A tryptophan at the edge of an aspartate-rich loop distinguishes this site on L-rhamnose mutarotase from Halobacteria. Nearby lie hydrophobic strand residues and a helix lined with glutamates. The binder is a nanobody (VHH), numbered, like the target, sequentially along its chain.

Target sequence: MARIAFHLEIADGQREAYREAHEDVPEWLEEAYLDSDAGLETYSVFEQDGHVFGFMELEDPEAIEEVMETSDAQARWAEQMDGITVDDDSDQWMDEVYRMI

Starting nanobody: EVQLVESGGGLVKPGGSLRLSCAASGFTFDKRTMAWFRQAPGKEREFVSAILPRGKTYYADSVKGRFTISRDNAKNSLYLQMNSLRAEDTAVYYCAAARSIFVNITDQGDHVWGQGTLVTVSS

In silico complex, binder last:
Amino acid sequence: MARIAFHLEIADGQREAYREAHEDVPEWLEEAYLDSDAGLETYSVFEQDGHVFGFMELEDPEAIEEVMETSDAQARWAEQMDGITVDDDSDQWMDEVYRMI
Amino acid sequence: EVQLVESGGGLVKPGGSLRLSCAASGFTFDKRTMAWFRQAPGKEREFVSAILPRGKTYYADSVKGRFTISRDNAKNSLYLQMNSLRAEDTAVYYCAAARSIFVNITDQGDHVWGQGTLVTVSS
Repeated sequence: MARIAFHLEIADGQREAYREAHEDVPEWLEEAYLDSDAGLETYSVFEQDGHVFGFMELEDPEAIEEVMETSDAQARWAEQMDGITVDDDSDQWMDEVYRMI
Repeated sequence: EVQLVESGGGLVKPGGSLRLSCAASGFTFDKRTMAWFRQAPGKEREFVSAILPRGKTYYADSVKGRFTISRDNAKNSLYLQMNSLRAEDTAVYYCAAARSIFVNITDQGDHVWGQGTLVTVSS
């Protein structure tokens, strides 16, 4: 079971818009992730002070990267988030530096 | 500052081979999707190939089976091995780095670009 995480920043003044967008995440986006070959077990998105951290547990990180970077669903979602997140090289995958369990 | 510097372009006969290189600096190379695009005279820039951080590769249909993308994370370098070259492969080839992990890899609007290297395939 792999664990992967990313960080991104919310554009100035857009924290409420970011949170509102996630109050009713479209089924077509969730289905793209769940129907993939990634074996996704959990996906949580955390936000504080304009910093967002996403966390996933899954079987195949390459499969989830494929959804995120090649699927029409993700591209459609990214268009809806345009102007809400910073698009200036702020998002990146993070290293796992500790695992207790 | 992100910098991408391509090399390895040149003149080659049809059926020949070339290997393009791209030296990258100014970002965390091994965590970024890298890509090659090309622009032929009179045409728009088009997607050629991409390689994701974990090594999965994608190719435009027009180059599948002839081109191989690869990366060397220790050297911060991206490569494109081009075999069985054809006249229609003549173009300026651009190294590209995705600005985001949420970018569509074939969309040229969300990449940082190198200067390009010219490949000419001619008898």

All structures and binding effects here are computed rather than measured. At the outset, the binder's CDR2 lies along the acidic helix, CDR3 reaches the target's Phe6, Leu8, Met68 and Trp93, and CDR1 adds polar contacts. Each mutant is built on and compared with the parent sequence, meaning the best design up to that point.

T33Q lengthens the binder's Thr33, a CDR1 residue that hydrogen-bonds to the target's Glu69. The mutant is predicted to lose affinity and is set aside. Its pose is too uncertain to assign contacts, but since glutamine can also donate hydrogen bonds, its extra length may be the difficulty.

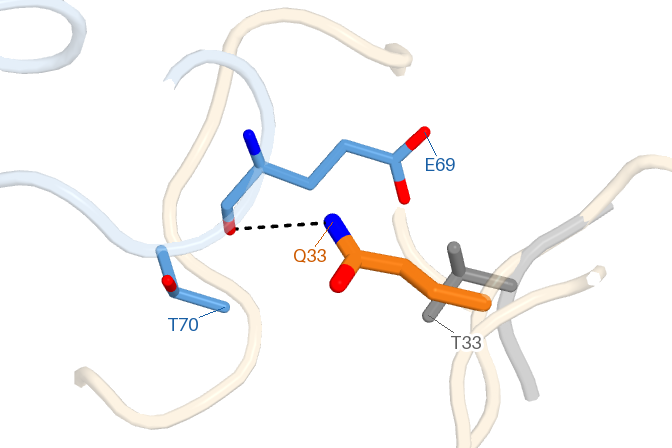
T33Q near the target's Glu69 and Thr70, with the old side chain gray, the new one orange and target residues blue. The close-ups each come from a single predicted structure, whose polar contacts are dashed; the text goes by what most predictions agree on, which may be fewer bonds.

K31V replaces the CDR1 lysine that forms a salt bridge with the target's Asp95. In the prediction, this binder underperforms the parent sequence, so Lys31 stays. No reliable pose emerges, although a short, uncharged valine could not sustain the ion pair, which probably accounts for the loss.

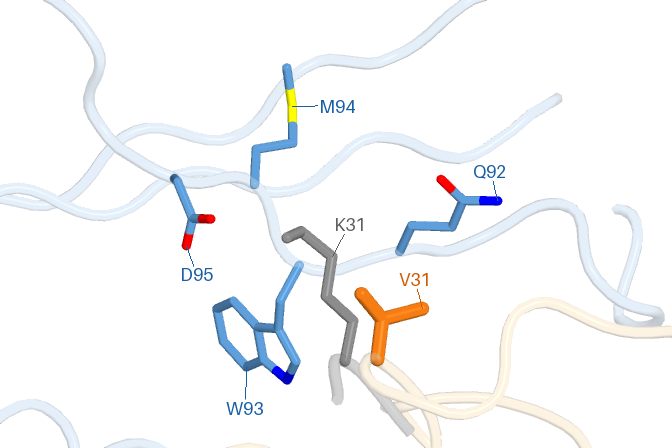
K31V beside the target's Gln92, Trp93, Met94 and Asp95.

R32H+R99Y exchanges two binder arginines: Arg32 in CDR1 grazes the target's Asp89, and Arg99 in CDR3 brushes Asp87, Asp88, Asp89 and Asp91. Computed binding deteriorates, and both arginines are retained. The new contacts are uncertain. Positive charge may help near this acidic loop even without close pairing, but neither edit can be blamed individually.

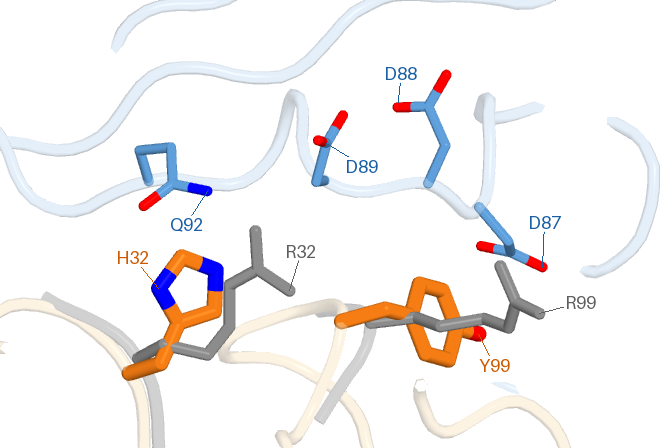
R32H+R99Y near the target's Asp87, Asp88, Asp89 and Gln92.

R54F alters the binder's Arg54 in CDR2, which rests against the target's Pro61, Glu62 and Glu65 and forms a salt bridge with Glu65. With R54F in place, predicted binding rises, and the mutant becomes the parent sequence. Phe54 still meets Pro61 and Glu65, makes a backbone hydrogen bond to Glu65, and reaches the target's Ile4 and Trp93. The binder's neighboring Pro53 also settles against Trp93. Covering this nonpolar patch with a ring appears to be worth more than the salt bridge.

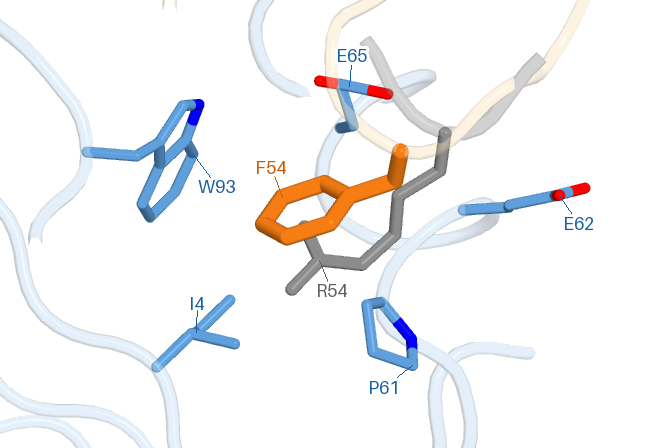
R54F among the target's Ile4, Pro61, Glu62, Glu65 and Trp93.

F102I puts a branched aliphatic side chain in place of the binder's Phe102, which extends from CDR3 onto the target's Phe6, Leu8 and Met68. For this mutant, modelled affinity falls, and the edit is dropped. Its placement is unresolved, but isoleucine presumably covers the hydrophobic cluster less fully than a broad ring does.

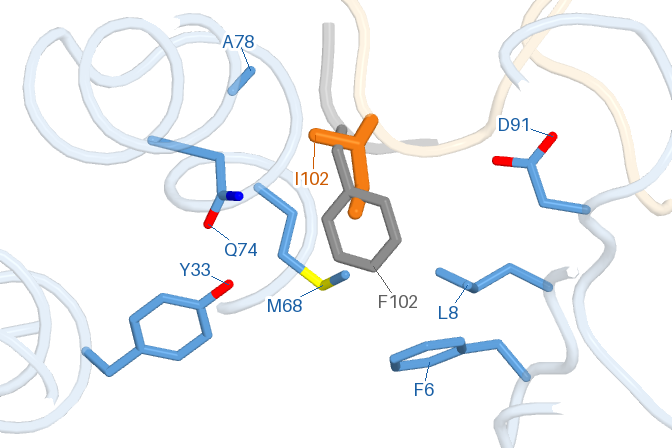
F102I with the target's Phe6, Leu8, Met68 and Gln74.

F102L tries leucine in the same position, where the binder's ring meets the target's Phe6, Leu8 and Met68. The mutant is predicted to lose affinity, so Phe102 remains. There is no dependable pose, yet losses with two differently branched side chains suggest that hydrophobicity alone is insufficient and that size or aromatic character matters.

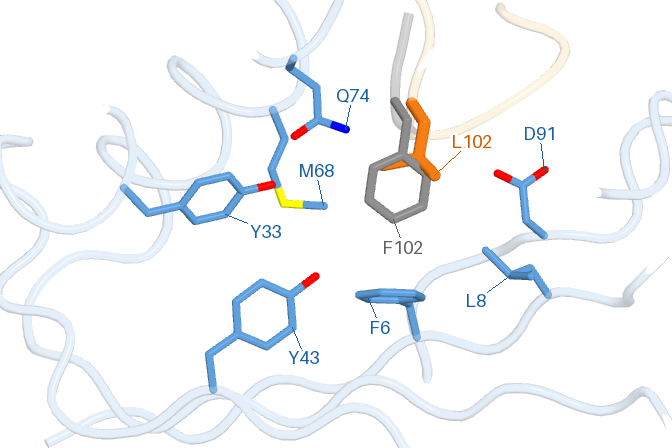
F102L with the target's Phe6, Leu8, Tyr43 and Met68.

K31F+I101V edits CDR1 and CDR3 together. The binder's Lys31 now leans on the target's Trp93 while pairing with Asp95, and its Ile101 contacts the target's Phe6, Met68 and Trp93. This binder is computed to underperform the parent sequence by a wide margin and is discarded. It cannot be placed with confidence. Losing an ion pair and trimming a hydrophobic contact could both contribute, in unknown shares.

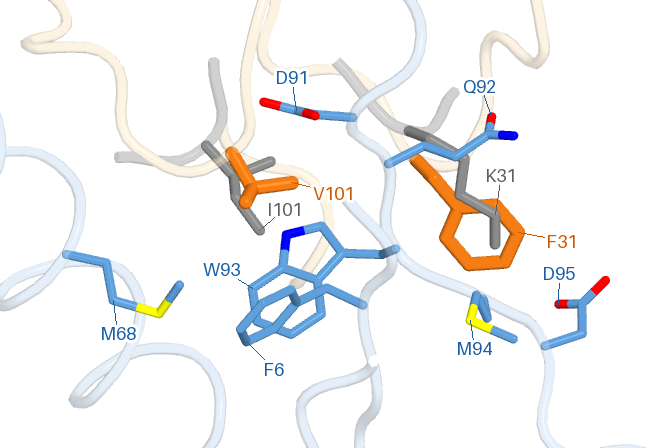
K31F+I101V near the target's Phe6, Met68, Trp93 and Asp95.

F27Q makes a polar residue of the binder's Phe27, which sits in CDR1 without any lasting target contact. Predicted binding holds about steady, and the parent sequence is unchanged. Gln27 likewise finds no regular partner, suggesting that this position contributes little to recognition. A salt bridge appears between the binder's Arg99 and the target's Asp89, without evident benefit.

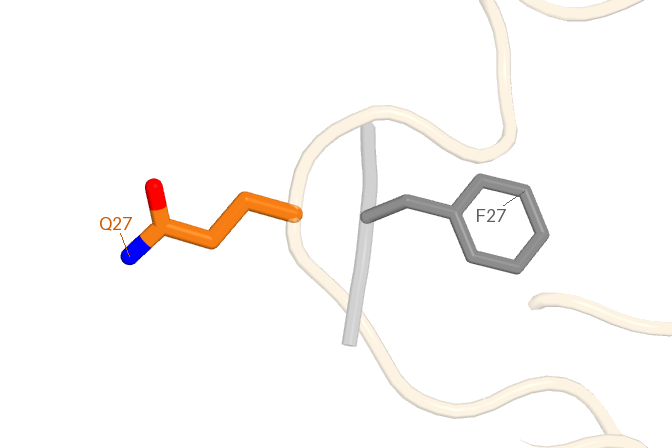
F27Q, with the old binder laid onto the new pose and no target residue close enough to draw.

F54V+F102I replaces two binder rings. Phe54 touches the target's Ile4, Pro61, Glu65 and Trp93, while Phe102 touches Phe6, Leu8 and Met68. With both edits in place, modelled binding falls sharply, and neither is kept. The bound arrangement is uncertain. Because F102I alone costs less, the small valine at position 54 probably adds a penalty of its own.

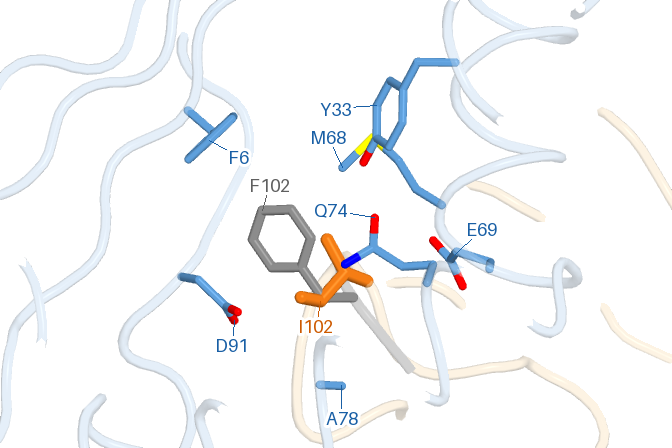
F102I from the double mutant, laid onto the earlier design's pose, near the target's Phe6, Met68 and Gln74.

P53V changes the CDR2 proline that lies against the target's Trp93. For this mutant, predicted affinity rises, and it becomes the parent sequence. Val53 preserves the Trp93 contact and adds a backbone hydrogen bond to the target's Glu65. Unlike proline, valine has a backbone NH to donate, a plausible source of the gain. Nearby, the binder's Thr33 bonds to Glu65 and its Phe54 reaches the target's Glu62, while its Leu52 leaves the target's Glu69.

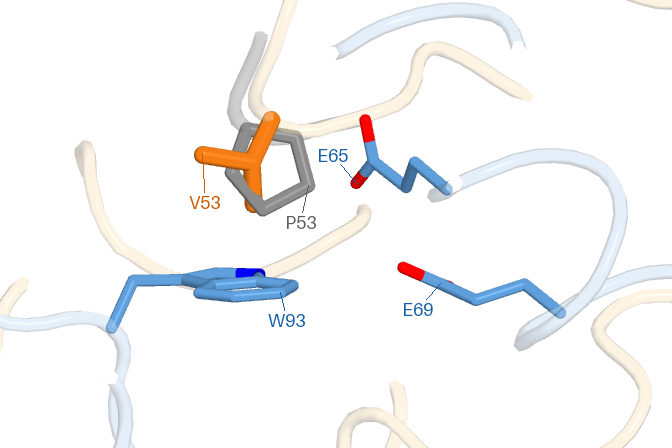
P53V beside the target's Glu65, Glu69 and Trp93.

L52R introduces a positive charge at the binder's Leu52, which rests on the target's Glu65 from CDR2. The mutant is predicted to lose affinity and is not carried forward. Arg52 lies along the target's Glu65, Glu66 and Glu69 and forms a salt bridge with Glu69. However, the binder loses its Thr33 bond to Glu65, its Tyr58 contact with the target's Thr70, and the main-chain hydrogen bond between its Ile105 and Glu69. Accommodating arginine seems to cost more than the ion pair returns.

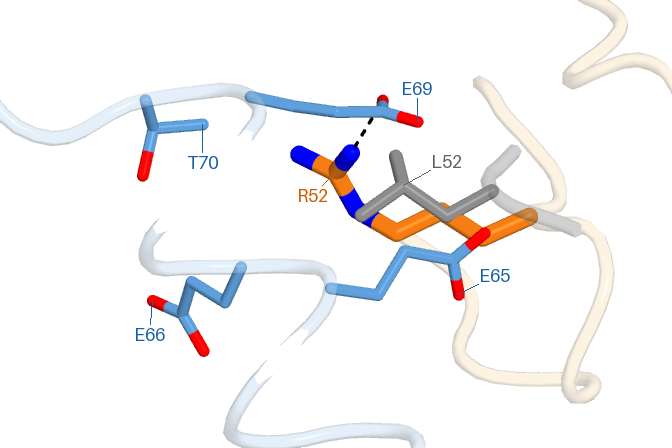
L52R against the target's Glu65, Glu66, Glu69 and Thr70.

L52N swaps the same leucine, in contact with the target's Glu65, for a polar residue of similar size. In the prediction, this binder falls far short of the parent sequence, and Leu52 stays. No trustworthy contacts can be read, but the result suggests that leucine's nonpolar surface matters even against an acidic helix.

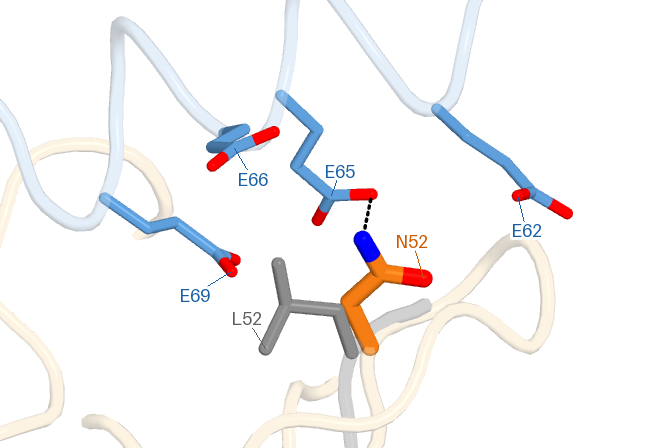
L52N near the target's Glu62, Glu65, Glu66 and Glu69.

F54L substitutes leucine for the CDR2 ring that now spans the target's Ile4, Pro61, Glu62, Glu65 and Trp93. Computed binding deteriorates greatly, and the edit is rejected. The mutant has no well-defined pose. Leucine may lack the reach and flat face needed to bridge the helix and the tryptophan.

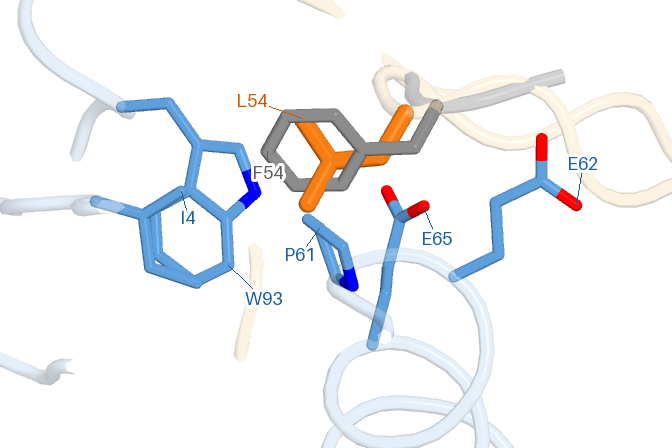
F54L among the target's Ile4, Pro61, Glu62, Glu65 and Trp93.

F54R returns arginine to the position where the binder's ring links the target's helix with Ile4 and Trp93. With F54R in place, predicted binding falls, so Phe54 is retained. Arg54 keeps the helix contacts and the backbone bond to the target's Glu65 but misses Ile4 and Trp93. The binder's Thr33 also loses Glu65, while its Ile101 gains a backbone bond to the target's Asp91. Arginine costs less than leucine, perhaps because its length and charge still suit the helix.

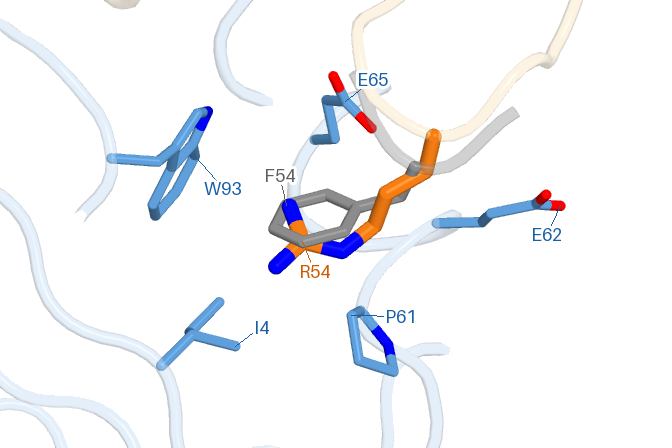
F54R among the target's Ile4, Pro61, Glu62, Glu65 and Trp93.

L52Y+F102N enlarges the CDR2 leucine on the target's Glu65 and puts a small amide in place of the CDR3 ring on the target's Phe6, Leu8, Met68 and Asp91. For this mutant, modelled affinity falls steeply, and the parent sequence stands. Its geometry is unclear. Asparagine seems poorly suited to the hydrophobic cluster and tyrosine may crowd the helix, but their effects cannot be separated.

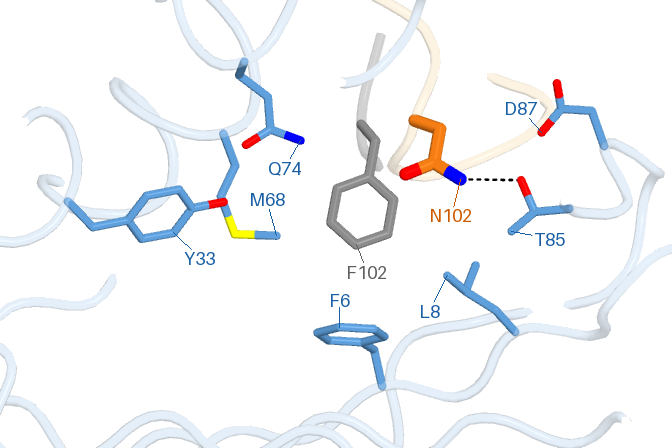
F102N near the target's Phe6, Leu8, Met68 and Gln74.

L52D places a carboxylate where the binder's Leu52 meets the target's Glu65. The mutant is predicted to lose a great deal of affinity and is set aside. It yields no reliable pose. Repulsion from the helix glutamates is plausible, although neutral asparagine also fares very poorly, so lost nonpolar packing may be the common cause.

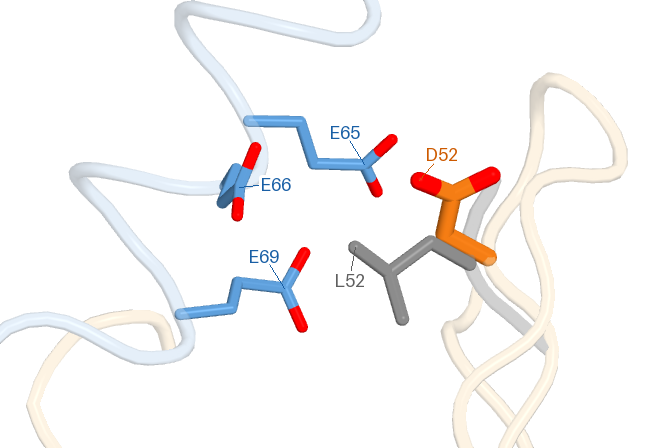
L52D, laid onto the earlier design's pose, beside the target's Glu65, Glu66 and Glu69.

K56S+V103A shortens two binder residues. Lys56 in CDR2 forms a salt bridge with the target's Glu66, and Val103 in CDR3 only skims the target's Met68 and Glu69. This binder is predicted to outperform the parent sequence by a wide margin and takes its place. Ser56 hydrogen-bonds to the target's Glu62, while Ala103 remains marginal. The binder's Leu52 regains Glu69, and its Thr33 and Tyr58 lose hydrogen bonds to Glu65 and Glu66, respectively. Smaller side chains may let the loops seat more comfortably, but the contacts do not explain so large a gain, and neither edit can claim it alone.

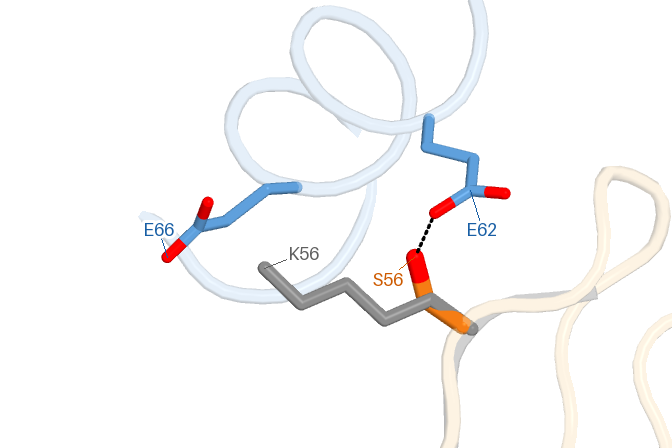
K56S beside the target's Glu62 and Glu66.

K31N puts a neutral amide at the binder's Lys31, which now touches the target's Asp91 and still pairs with Asp95. Computed binding deteriorates, and lysine is kept. Asn31 contacts the target's Gln92 and Trp93 and bonds to the Trp93 backbone. Around the target's Asp89 and Asp91, the binder gains interactions through Arg32, Ser100 and Ile101 but loses those of Val2 and Thr28. As with valine here, the missing salt bridge to Asp95 is a likely cause.

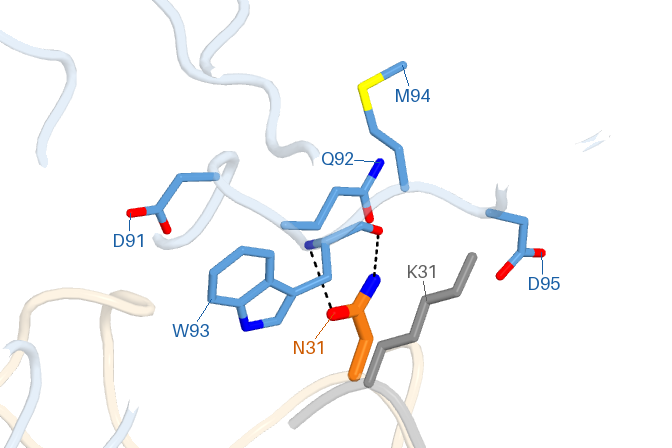
K31N near the target's Asp91, Gln92, Trp93 and Asp95.

The best design overall carries P53V+R54F+K56S+V103A. It has a confidently modelled interface and is predicted to bind far better than the starting nanobody.

Final sequence: EVQLVESGGGLVKPGGSLRLSCAASGFTFDKRTMAWFRQAPGKEREFVSAILVFGSTYYADSVKGRFTISRDNAKNSLYLQMNSLRAEDTAVYYCAAARSIFANITDQGDHVWGQGTLVTVSS

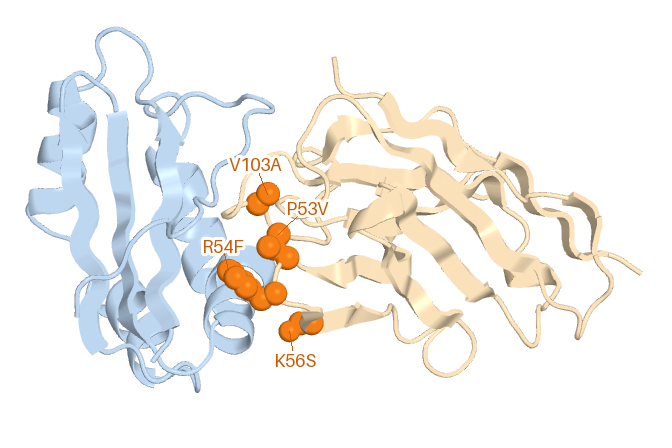
The whole final complex, with the target pale blue, the binder pale orange and the side chains that differ from the start as orange spheres.

For this target, the predictions favor a binder that covers the hydrophobic patches within an otherwise acidic site. Aromatic rings serve best at binder positions 54 and 102, the first joining the target's helix to Ile4 and Trp93, the second resting on Phe6, Leu8 and Met68 beside the binder's Ile101. Along the helix, they favor a binder with nonpolar leucine at 52, valine with its free backbone NH at 53, and compact threonine at 33, while its Ile105 makes a main-chain bond with the target's Glu69. Small residues at binder positions 56 and 103 are favored as a pair.

Positive charge is favored selectively: at the binder's Lys31, opposite the target's Asp95, and at Arg32 and Arg99, judged together, facing the aspartate-rich loop. The predictions argue against neutralizing those residues, trading either ring for an aliphatic side chain, placing a small polar or acidic residue at 52, or choosing arginine at 52 or 54 simply because glutamates lie nearby.